# Substitutions in a nanobody against a bacterial sigma-70 region 4 protein

The target was a bacterial RNA polymerase sigma-70 region 4 domain-containing protein.

Target sequence: MPDADDLIRRYCSKKDQAAFRRFYQHEAPRLWKYFVARGCDPDTAYDLLSESFLRFIQTVCKNPAAPLPLLYRIALNLRIDLHRRAQHWPVRMDPELLAAIPATESDPLAGETVLKAMQTLHGDEQNLLLMRYWIGLTHAEVAQAIGLPEGTVRRQAAAALHKLRGMLEP

Starting nanobody, numbered sequentially along the chain: QVQLVETGGGLVQPGGSLRLSCTASGFAVEFFTMTWYRQAPGKQRELVAVIYPFPNKTNYTDSVRGRFTISRDNTKNMVYLQMNSLKPEDTAVYYCNVRYSDSWGQGTQVTVSS

Predicted complex (target, then binder):
């Protein structure tokens, strides 16, 4: 989302709920797909989405400069802590609900074969490829989200992509 | 700051109805999974009902399914629990929360007795 910084600054400085709604409407479907691509069932992905945004709004106004890296850093931590909730009711996903979630343009090339190959990679490799190539964060943004130097992210992304291509070659 | 205030509890006869209200501040309820919990004396707090932000889906514990309805009003930033056909076993303090939040309100007492 090209104007994410501006929207979140307006939300933080002026309590602009319409700015937050625009950010949410663009980023929530992408974050949901991120969780599903990481192997979460669709119902769990809704809960993780909601918790990610809860933690985001509690934190983002302290430093609103890089909202997307912050959002995905929060999502990484929740993925690690999936089992700490005592009362979790999955929502049964129905086809009408799935159809209401906007498709991303990166999905047309990511068939079930690519997604299954992604899931065999180490968790760090999965996060890196999903953030960089599926979600479309820049190498700098991924570096901020993961907490690694940008050069390290570039090298690890190239190596992980090479592994993935080897799995997909007939 | 995430804050939640529950109201609308009271004393009611078996078979009666109550509507609980939850006023939220510090966030817009429309974007979050909102929940009602209850805690009866000497028992642990249990999840009663949930409403998801989209696709606006709801779910309930089996003992209240068909009798209770969770809803929200995004304009007023409120969440409701309509409780019909109340039974003595529904007697509890009822709490509203954002799912996975550690912040709890005071709750509202519901007492169902003849």
């Amino acid at each position: 989302m090209p104007d994410a910084d501006d929207l979140i600054r307006r939300y933080c400085s002026k309590k602009d709920q319409a700015a937050f709604r625009r950010f949410y409407q663009h980023e929530a479907p992408r974050l949901w797909k991120y969780f599903v691509a990481r192997g979460c069932d669709p119902d769990t992905a809704y809960d993780l989405l909601s918790e990610s945004f809860l933690r985001f709004i509690q934190t983002v106004c302290k430093n609103p400069a890089a909202p997307l890296p912050l959002l995905y850093r929060i999502a990484l931590n929740l993925r690690i802590d999936l089992h700490r909730r005592a009362q979790h009711w999955p929502v049964r996903m129905d086809p009408e609900l799935l159809a209401a979630i906007p498709a991303t343009e990166s999905d047309p090339l990511a068939g079930e074969t690519v997604l299954k190959a992604m899931q065999t990679l180490h968790g760090d490799e999965q996060n890196l490829l999903l953030m960089r190539y599926w979600i479309g964060l820049t190498h700098a943004e991924v570096a901020q989200a993961i907490g690694l130097p940008e050069g390290t992210v570039r090298r690890q992304a190239a190596a992980a992509l090479h592994k993935l291509r080897g799995m997909l070659e007939p | 700051q995430v804050q939640l205030v529950e109201t609308g509890g009271g004393l009611v006869q078996p078979g009666g109805s109550l509507r609980l209200s939850c006023t939220a501040s510090g966030f817009a309820v429309e974007f979050f999974t909102m929940t009602w919990y209850r805690q009866a004396p000497g028992k642990q707090r249990e999840l009663v009902a949930v409403i998801y932000p989209f696709p606006n889906k709801t779910n309930y514990t089996d003992s209240v399914r068909g009798r209770f309805t969770i809803s929200r009003d995004n304009t007023k930033n409120m969440v409701y629990l309509q409780m019909n056909s109340l039974k003595p076993e529904d007697t509890a303090v009822y709490y509203c929360n954002v799912r996975y939040s550690d912040s709890w309100g005071q709750g509202t007492q519901v007492t169902v007795s003849s």

All structures and binding effects described here were estimated by computation and would have to be confirmed by experiment.

## F31->P, Y52->F, R99->G and Y100->I

Together, F31->P, Y52->F, R99->G and Y100->I were computed to be unfavorable relative to the starting design. The variant could not be placed reliably on the target. In CDR1, F31 had rested against target F20, R21 and Y24, and in CDR2, Y52 had hydrogen-bonded to the backbone of target W89. In CDR3, R99 had formed a salt bridge and Y100 a hydrogen bond with target D47. The replacements lacked the ring or polar groups involved, so any of them may have contributed.

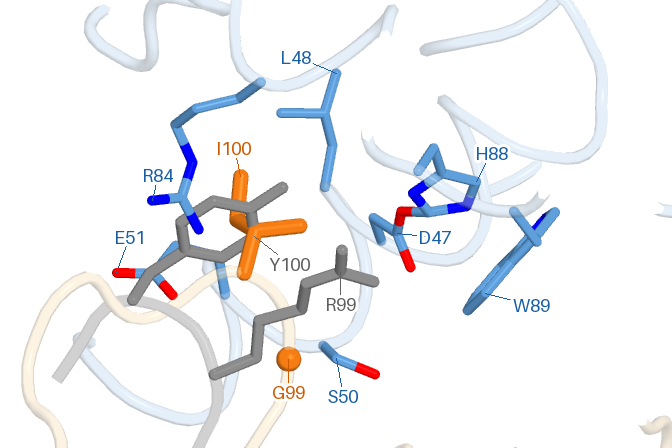
Y100->I and R99->G near target D47, E51 and W89, with old side chains in gray, new ones in orange and target residues in blue. Here and below, any dashes link polar atoms that lie close in one sampled model; the discussion ignores those that don't recur across predictions.

## T33->S and P55->D

The pair T33->S and P55->D was computed to be neutral. In CDR1, serine kept the backbone hydrogen bond to target S50. In CDR2, aspartate exchanged proline's contacts with target Y46 and L97 for a hydrogen bond to Y46, apparently an even trade.

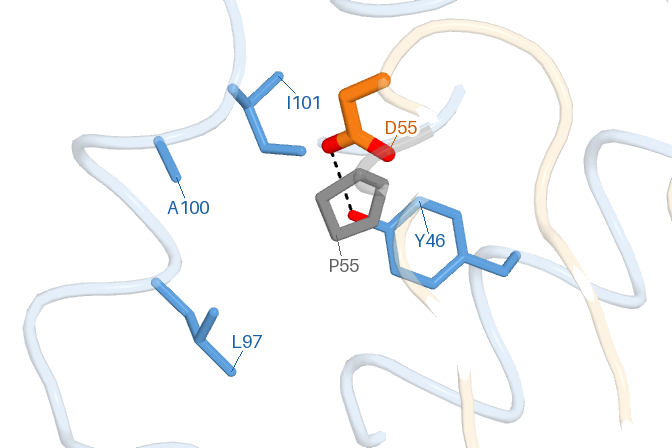
P55->D beside target Y46, L97 and I101.

## G26->N and F54->D

Combining G26->N with F54->D made little computed difference. Binder G26 had only grazed target I57, and asparagine found no lasting partner. Binder F54, previously in light contact with target Y46 and I101, gave way to a backbone hydrogen bond with Y46. The nanobody shifted and lost contacts with target V91 and L97, perhaps offsetting that bond.

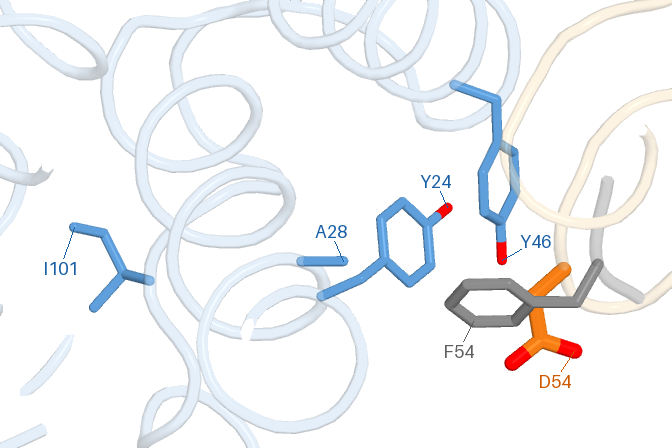
F54->D with target Y24, A28, Y46 and I101.

## F32->W and Y52->V

The computed effect of F32->W with Y52->V was also neutral. Binder F32 had lain against target F53, L54 and I57, a hydrophobic patch, whereas tryptophan met S50 and L54 in a shifted pose. Valine gave up the hydrogen bond to target W89 but touched Y46 and V91. That bond therefore seemed dispensable.

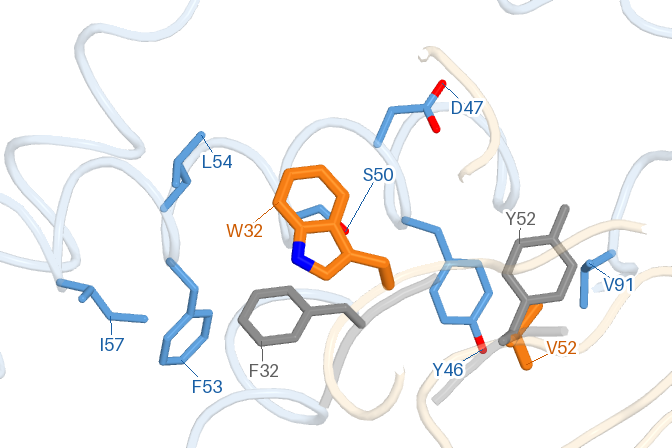
F32->W and Y52->V among target Y46, S50, F53, L54, I57 and V91.

## F31->D, V50->I, F54->Y and Y100->R

The variant carrying F31->D, V50->I, F54->Y and Y100->R was computed to be strongly unfavorable. No dependable binding geometry emerged. Aspartate put a charge where a ring had met target F20 and Y24, and arginine replaced a ring lying along target D47, E51 and R85. These were plausible causes, although the changes at binder V50, which had touched target W89, and at binder F54 could not be excluded.

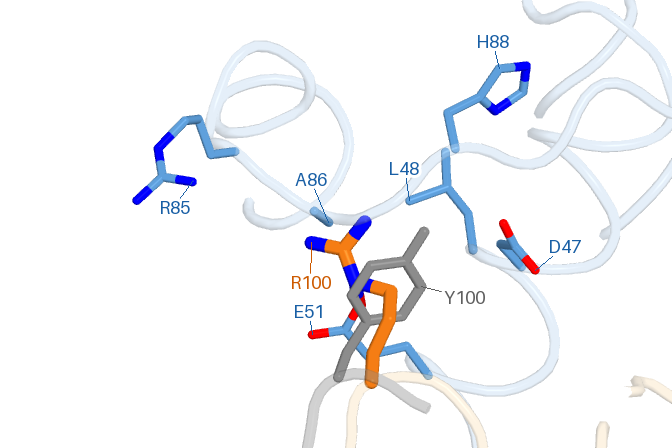
Y100->R near target D47, E51 and R85.

## E30->W, F32->L, Y52->V and R99->D

A large unfavorable effect was computed for E30->W, F32->L, Y52->V and R99->D together. The complex could not be modelled with confidence. The substitutions removed the charges that had paired binder E30 with target R21 and binder R99 with target D47, and the new aspartate might have repelled D47. Leucine also offered less surface to the target's hydrophobic patch. Valine at 52 had been tolerated earlier and was a less likely cause.

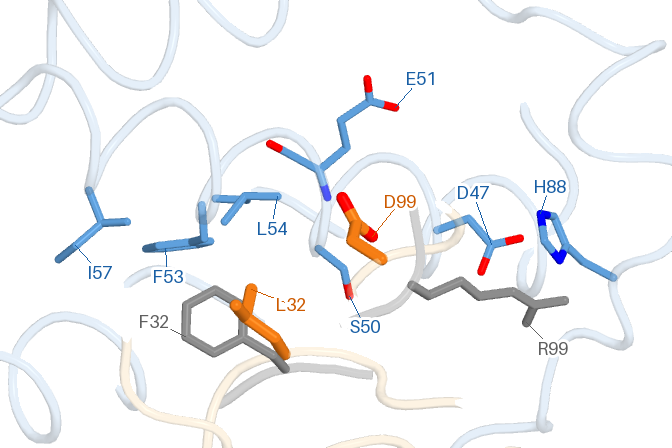
R99->D and F32->L with target D47, F53, L54 and I57.

## F31->L and Y100->N

F31->L and Y100->N were jointly computed to be neutral. Leucine still met target F20 and Y24, but its backbone hydrogen bond moved from Y24 to S50 as the pose shifted. Asparagine preserved the hydrogen bond to target D47 without the ring's wider contacts. Binder F32 left target F53 and I57, while binder Y52 gained a possibly compensating hydrogen bond to target D43.

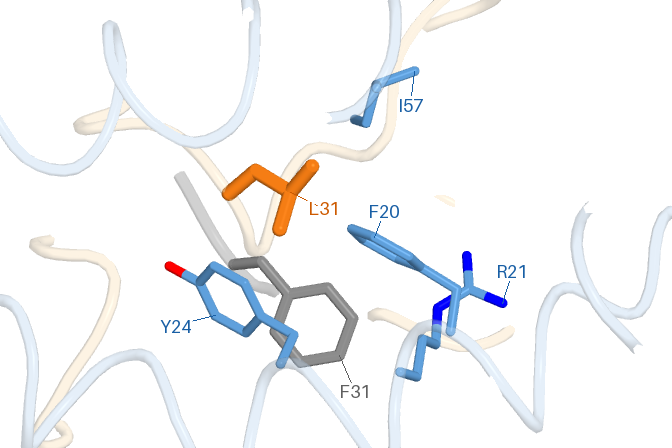
F31->L beside target F20, R21 and Y24.

## F54->M and K57->R

The CDR2 substitutions F54->M and K57->R were computed to be strongly favorable, and this variant became the running best. Methionine settled against target Y46, which phenylalanine had only brushed. Arginine formed a salt bridge with target D43, whereas lysine had lain against V91. A flexible hydrophobic chain and a new charge pair probably outweighed the contacts lost with target W89, V91 and L97, though their separate shares were unknown.

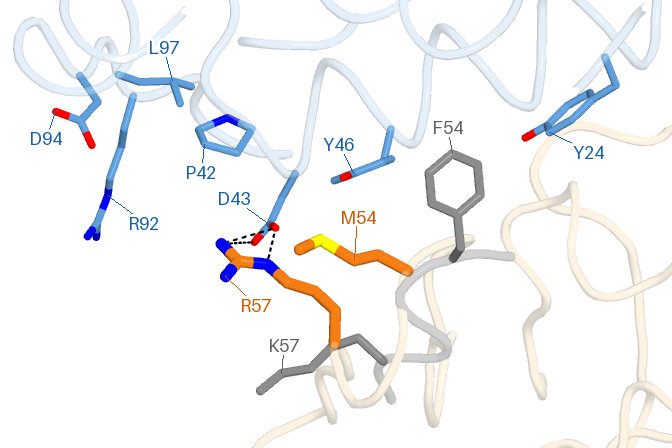
K57->R and F54->M near target Y24, P42, D43 and Y46.

## F31->Y, Y100->F, S101->T and D102->N

Adding F31->Y, Y100->F, S101->T and D102->N was computed to be favorable, and all were carried into the running best. Tyrosine retained the contacts with target F20 and Y24, including the backbone hydrogen bond, but not with R21. Phenylalanine lay along target D47 and E51, as tyrosine had in the running best. Binder position 101 still only skimmed target L54, and position 102 remained unengaged. Elsewhere, binder N59 regained target W89, and binder R65 approached the like-charged target R92. These modest changes did not clearly explain the gain.

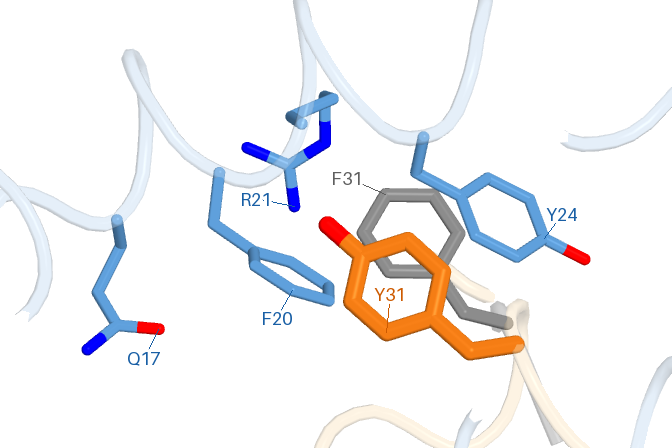
F31->Y with target Q17, F20, R21 and Y24.

## T33->I and F100->I

T33->I with F100->I proved strongly unfavorable in the computation. The nanobody had no reliable placement. In the running best, T33 hydrogen-bonded to target D47 as well as S50, and isoleucine lacked its hydroxyl. At binder position 100, a branched aliphatic chain may have fitted poorly along target D47 and E51.

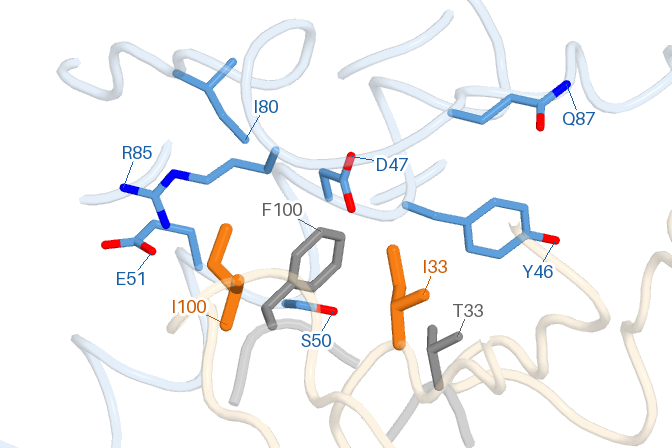
F100->I and T33->I near target D47, S50 and E51.

## E30->W and F32->I

The CDR1 pair E30->W and F32->I was computed to be highly unfavorable. Tryptophan reached target F20, R21 and Y24 but sacrificed the salt bridge to R21. Isoleucine touched only target L54, where phenylalanine had also covered S50, F53 and I57. The pose shifted and binder T33 lost its bond to target D47. The added bulk at 30 apparently could not repay these losses.

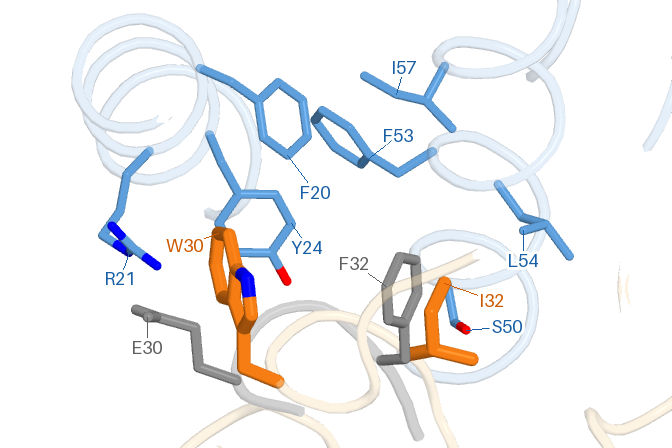
F32->I and E30->W with target F20, R21, Y24, F53, L54 and I57.

## Y31->E and F100->W

Introducing Y31->E and F100->W was computed to be very unfavorable. Glutamate kept tyrosine's contacts with target F20 and Y24, while tryptophan stayed against target E51 and hydrogen-bonded to D47. The contacts thus explained little, although holding a carboxylate against aromatic rings may have been costly.

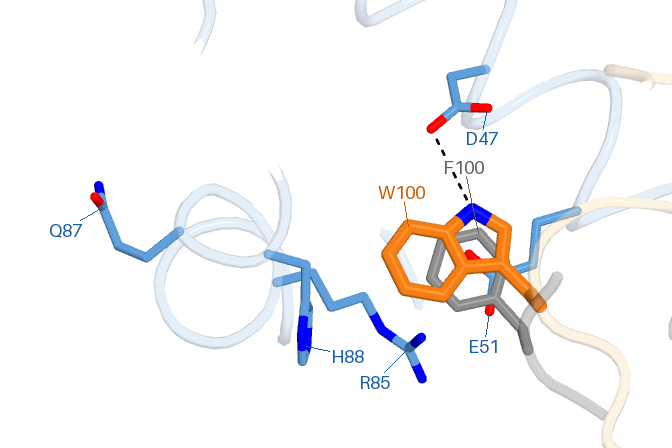
F100->W beside target D47, E51 and R85.

## Y31->L and R99->K

For Y31->L with R99->K, the computed effect was strongly unfavorable. Leucine maintained the contacts with target F20 and Y24, and lysine the salt bridge to target D47, although binder F32 slipped off target I57. Leucine had been tolerated in an earlier background, which hinted that arginine's broad guanidinium group mattered beyond its charge, but neither substitution was isolated.

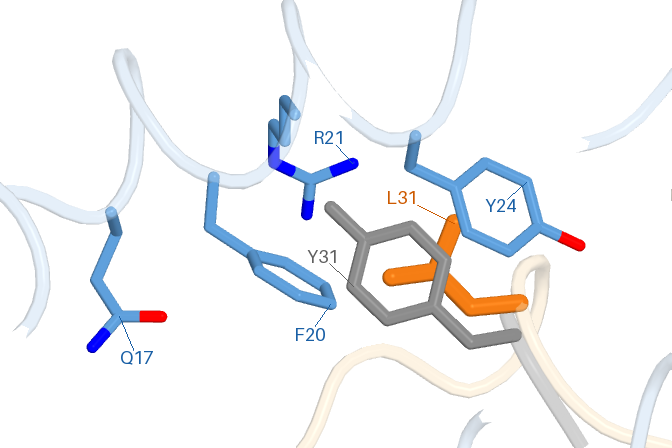
Y31->L near target F20, R21 and Y24.

## F27->T and P55->G

F27->T in CDR1 and P55->G in CDR2 were computed to be favorable and joined the running best. Neither position contacted the target consistently, either in the previous running best or afterward. However, the neighboring binder M54 gained contacts with target Y24 and W32. Glycine may have freed the loop to seat methionine more fully, although removing an unengaged phenylalanine could also have helped.

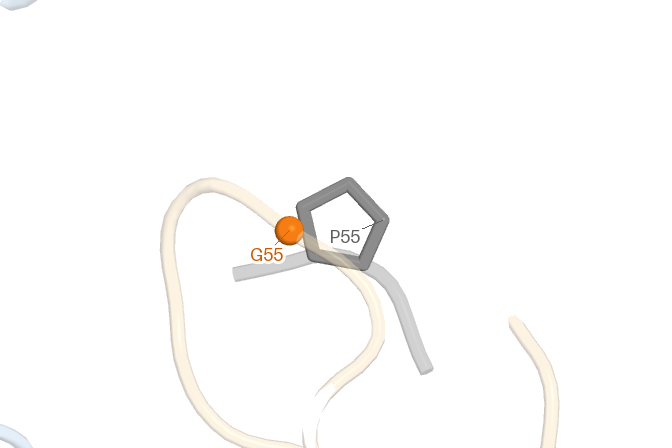
P55->G, with no target residue close enough to be drawn.

## F32->T and R57->W

The variant with F32->T and R57->W was computed to be unfavorable. Threonine only brushed target S50 and L54, leaving the hydrophobic patch largely uncovered. Tryptophan hydrogen-bonded to target Y46 and lay against Y46 and L97, but gave up arginine's salt bridge to D43. Binder V98 and T101 also lost target L54, suggesting a loosening that extended to CDR3.

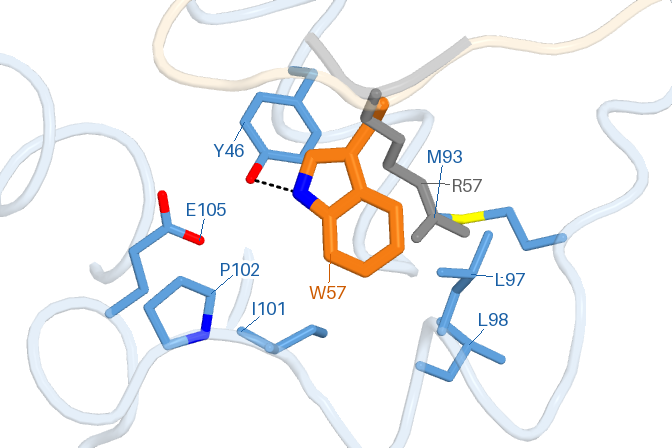
R57->W near target Y46, L97 and I101, with the old binder laid onto the new pose.

## Y31->L, N59->Y, R99->I and T101->G

Taken together, Y31->L, N59->Y, R99->I and T101->G were computed to be strongly unfavorable. No trustworthy complex was obtained. Isoleucine could not form a salt bridge with target D47, and glycine had no side chain to offer target L54. The altered shapes facing target F20 and Y24 (from binder position 31) and target W89 (from 59) may have added to the loss.

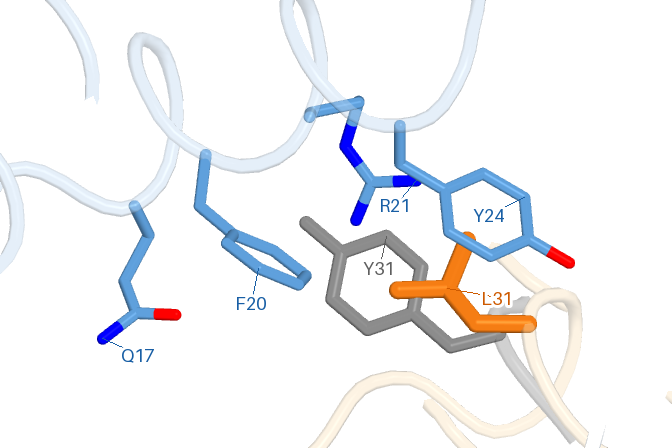
Y31->L alongside target Q17, F20, R21 and Y24.

## Y31->K and F32->Y

The adjacent substitutions Y31->K and F32->Y had a large unfavorable computed effect. The pose became uncertain. Lysine introduced a charge where a ring had met target F20 and Y24, and tyrosine added a hydroxyl to the ring facing target F53, L54 and I57. Either polar group may have suited its nonpolar surroundings poorly.

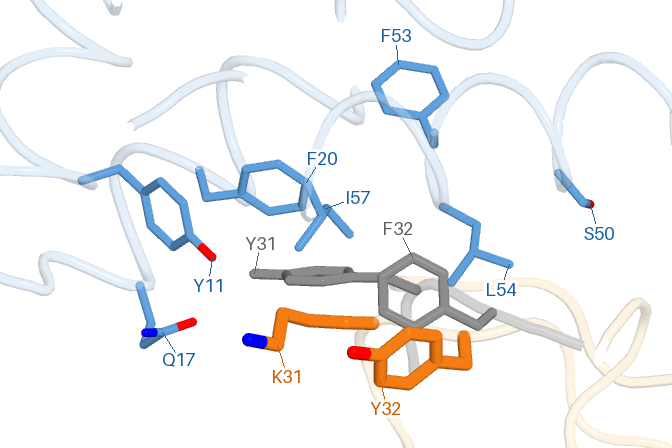
Y31->K and F32->Y with target F20, F53, L54 and I57.

## F32->I and P53->Y

F32->I combined with P53->Y was computed to be highly unfavorable. Isoleucine again kept only target L54 from the hydrophobic patch. In CDR2, tyrosine retained proline's contacts with target Y46 and L49 and extended to Y24 and A28. The pose shifted, however, and binder M54 lost target Y24, possibly crowded out by the new ring. Binder T33 and Y52 lost target D47 and D43, respectively.

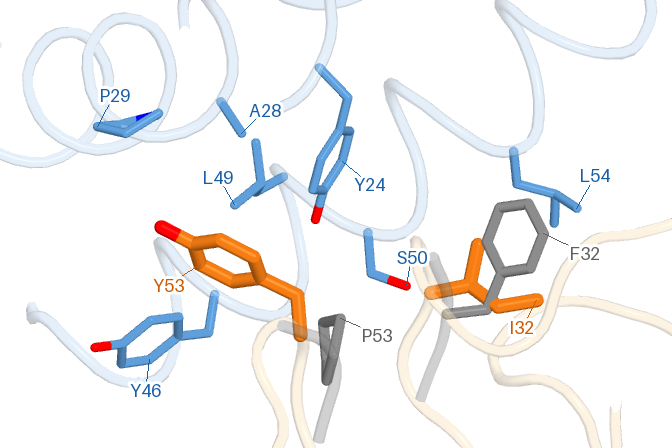
P53->Y and F32->I among target Y24, A28, Y46, L49 and L54.

## The best design and the target's preferences

The best design overall carried F27->T, F31->Y, F54->M, P55->G, K57->R, Y100->F, S101->T and D102->N. It was computed to be far more favorable than the starting nanobody, with a confidently modelled interface.

Final sequence: QVQLVETGGGLVQPGGSLRLSCTASGTAVEYFTMTWYRQAPGKQRELVAVIYPMGNRTNYTDSVRGRFTISRDNTKNMVYLQMNSLKPEDTAVYYCNVRFTNSWGQGTQVTVSS

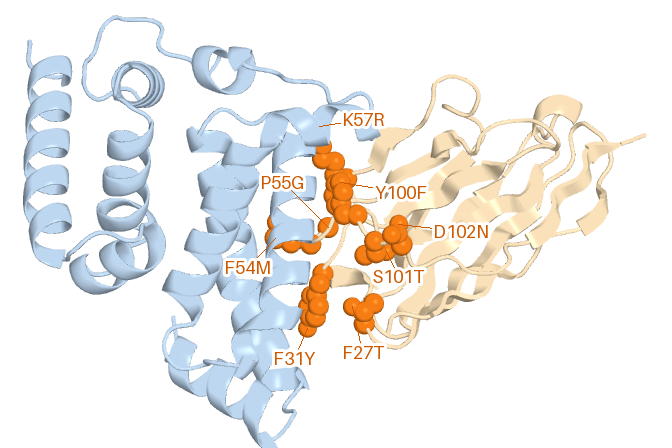
The whole final complex, with the target in pale blue, the binder in pale orange and side chains that differ from the start as orange spheres.

Because substitutions were made in groups, the preferences at individual positions remained inferences. In CDR1, the predictions favored a tyrosine at 31 against target F20 and Y24, and phenylalanine at 32 across target F53, L54 and I57. Polar residues flanked these rings: glutamate at 30 paired with target R21, and a small hydroxyl-bearing residue at 33 bonded to target D47 and S50.

In CDR2, the predictions favored a compact proline at 53, followed by a flexible methionine spread across target Y24, A28, P29, W32, Y46 and L49, and then glycine. Arginine at 57 answered the negative charge of target D43. In CDR3, they favored arginine at 99 for target D47 and phenylalanine at 100 along D47 and E51. Binder V98 and T101 added support at target L54, as binder L47 and N59 did at target W89.

The predictions argued against a charge or proline at binder position 31, smaller side chains or tyrosine at 32, and isoleucine at 33 or 100. Variants with tryptophan or arginine at 100, or tyrosine at 53, also fared poorly, as did every variant that replaced E30, R57 or R99. Overall, they favored close nonpolar packing held between salt bridges to target R21, D43 and D47.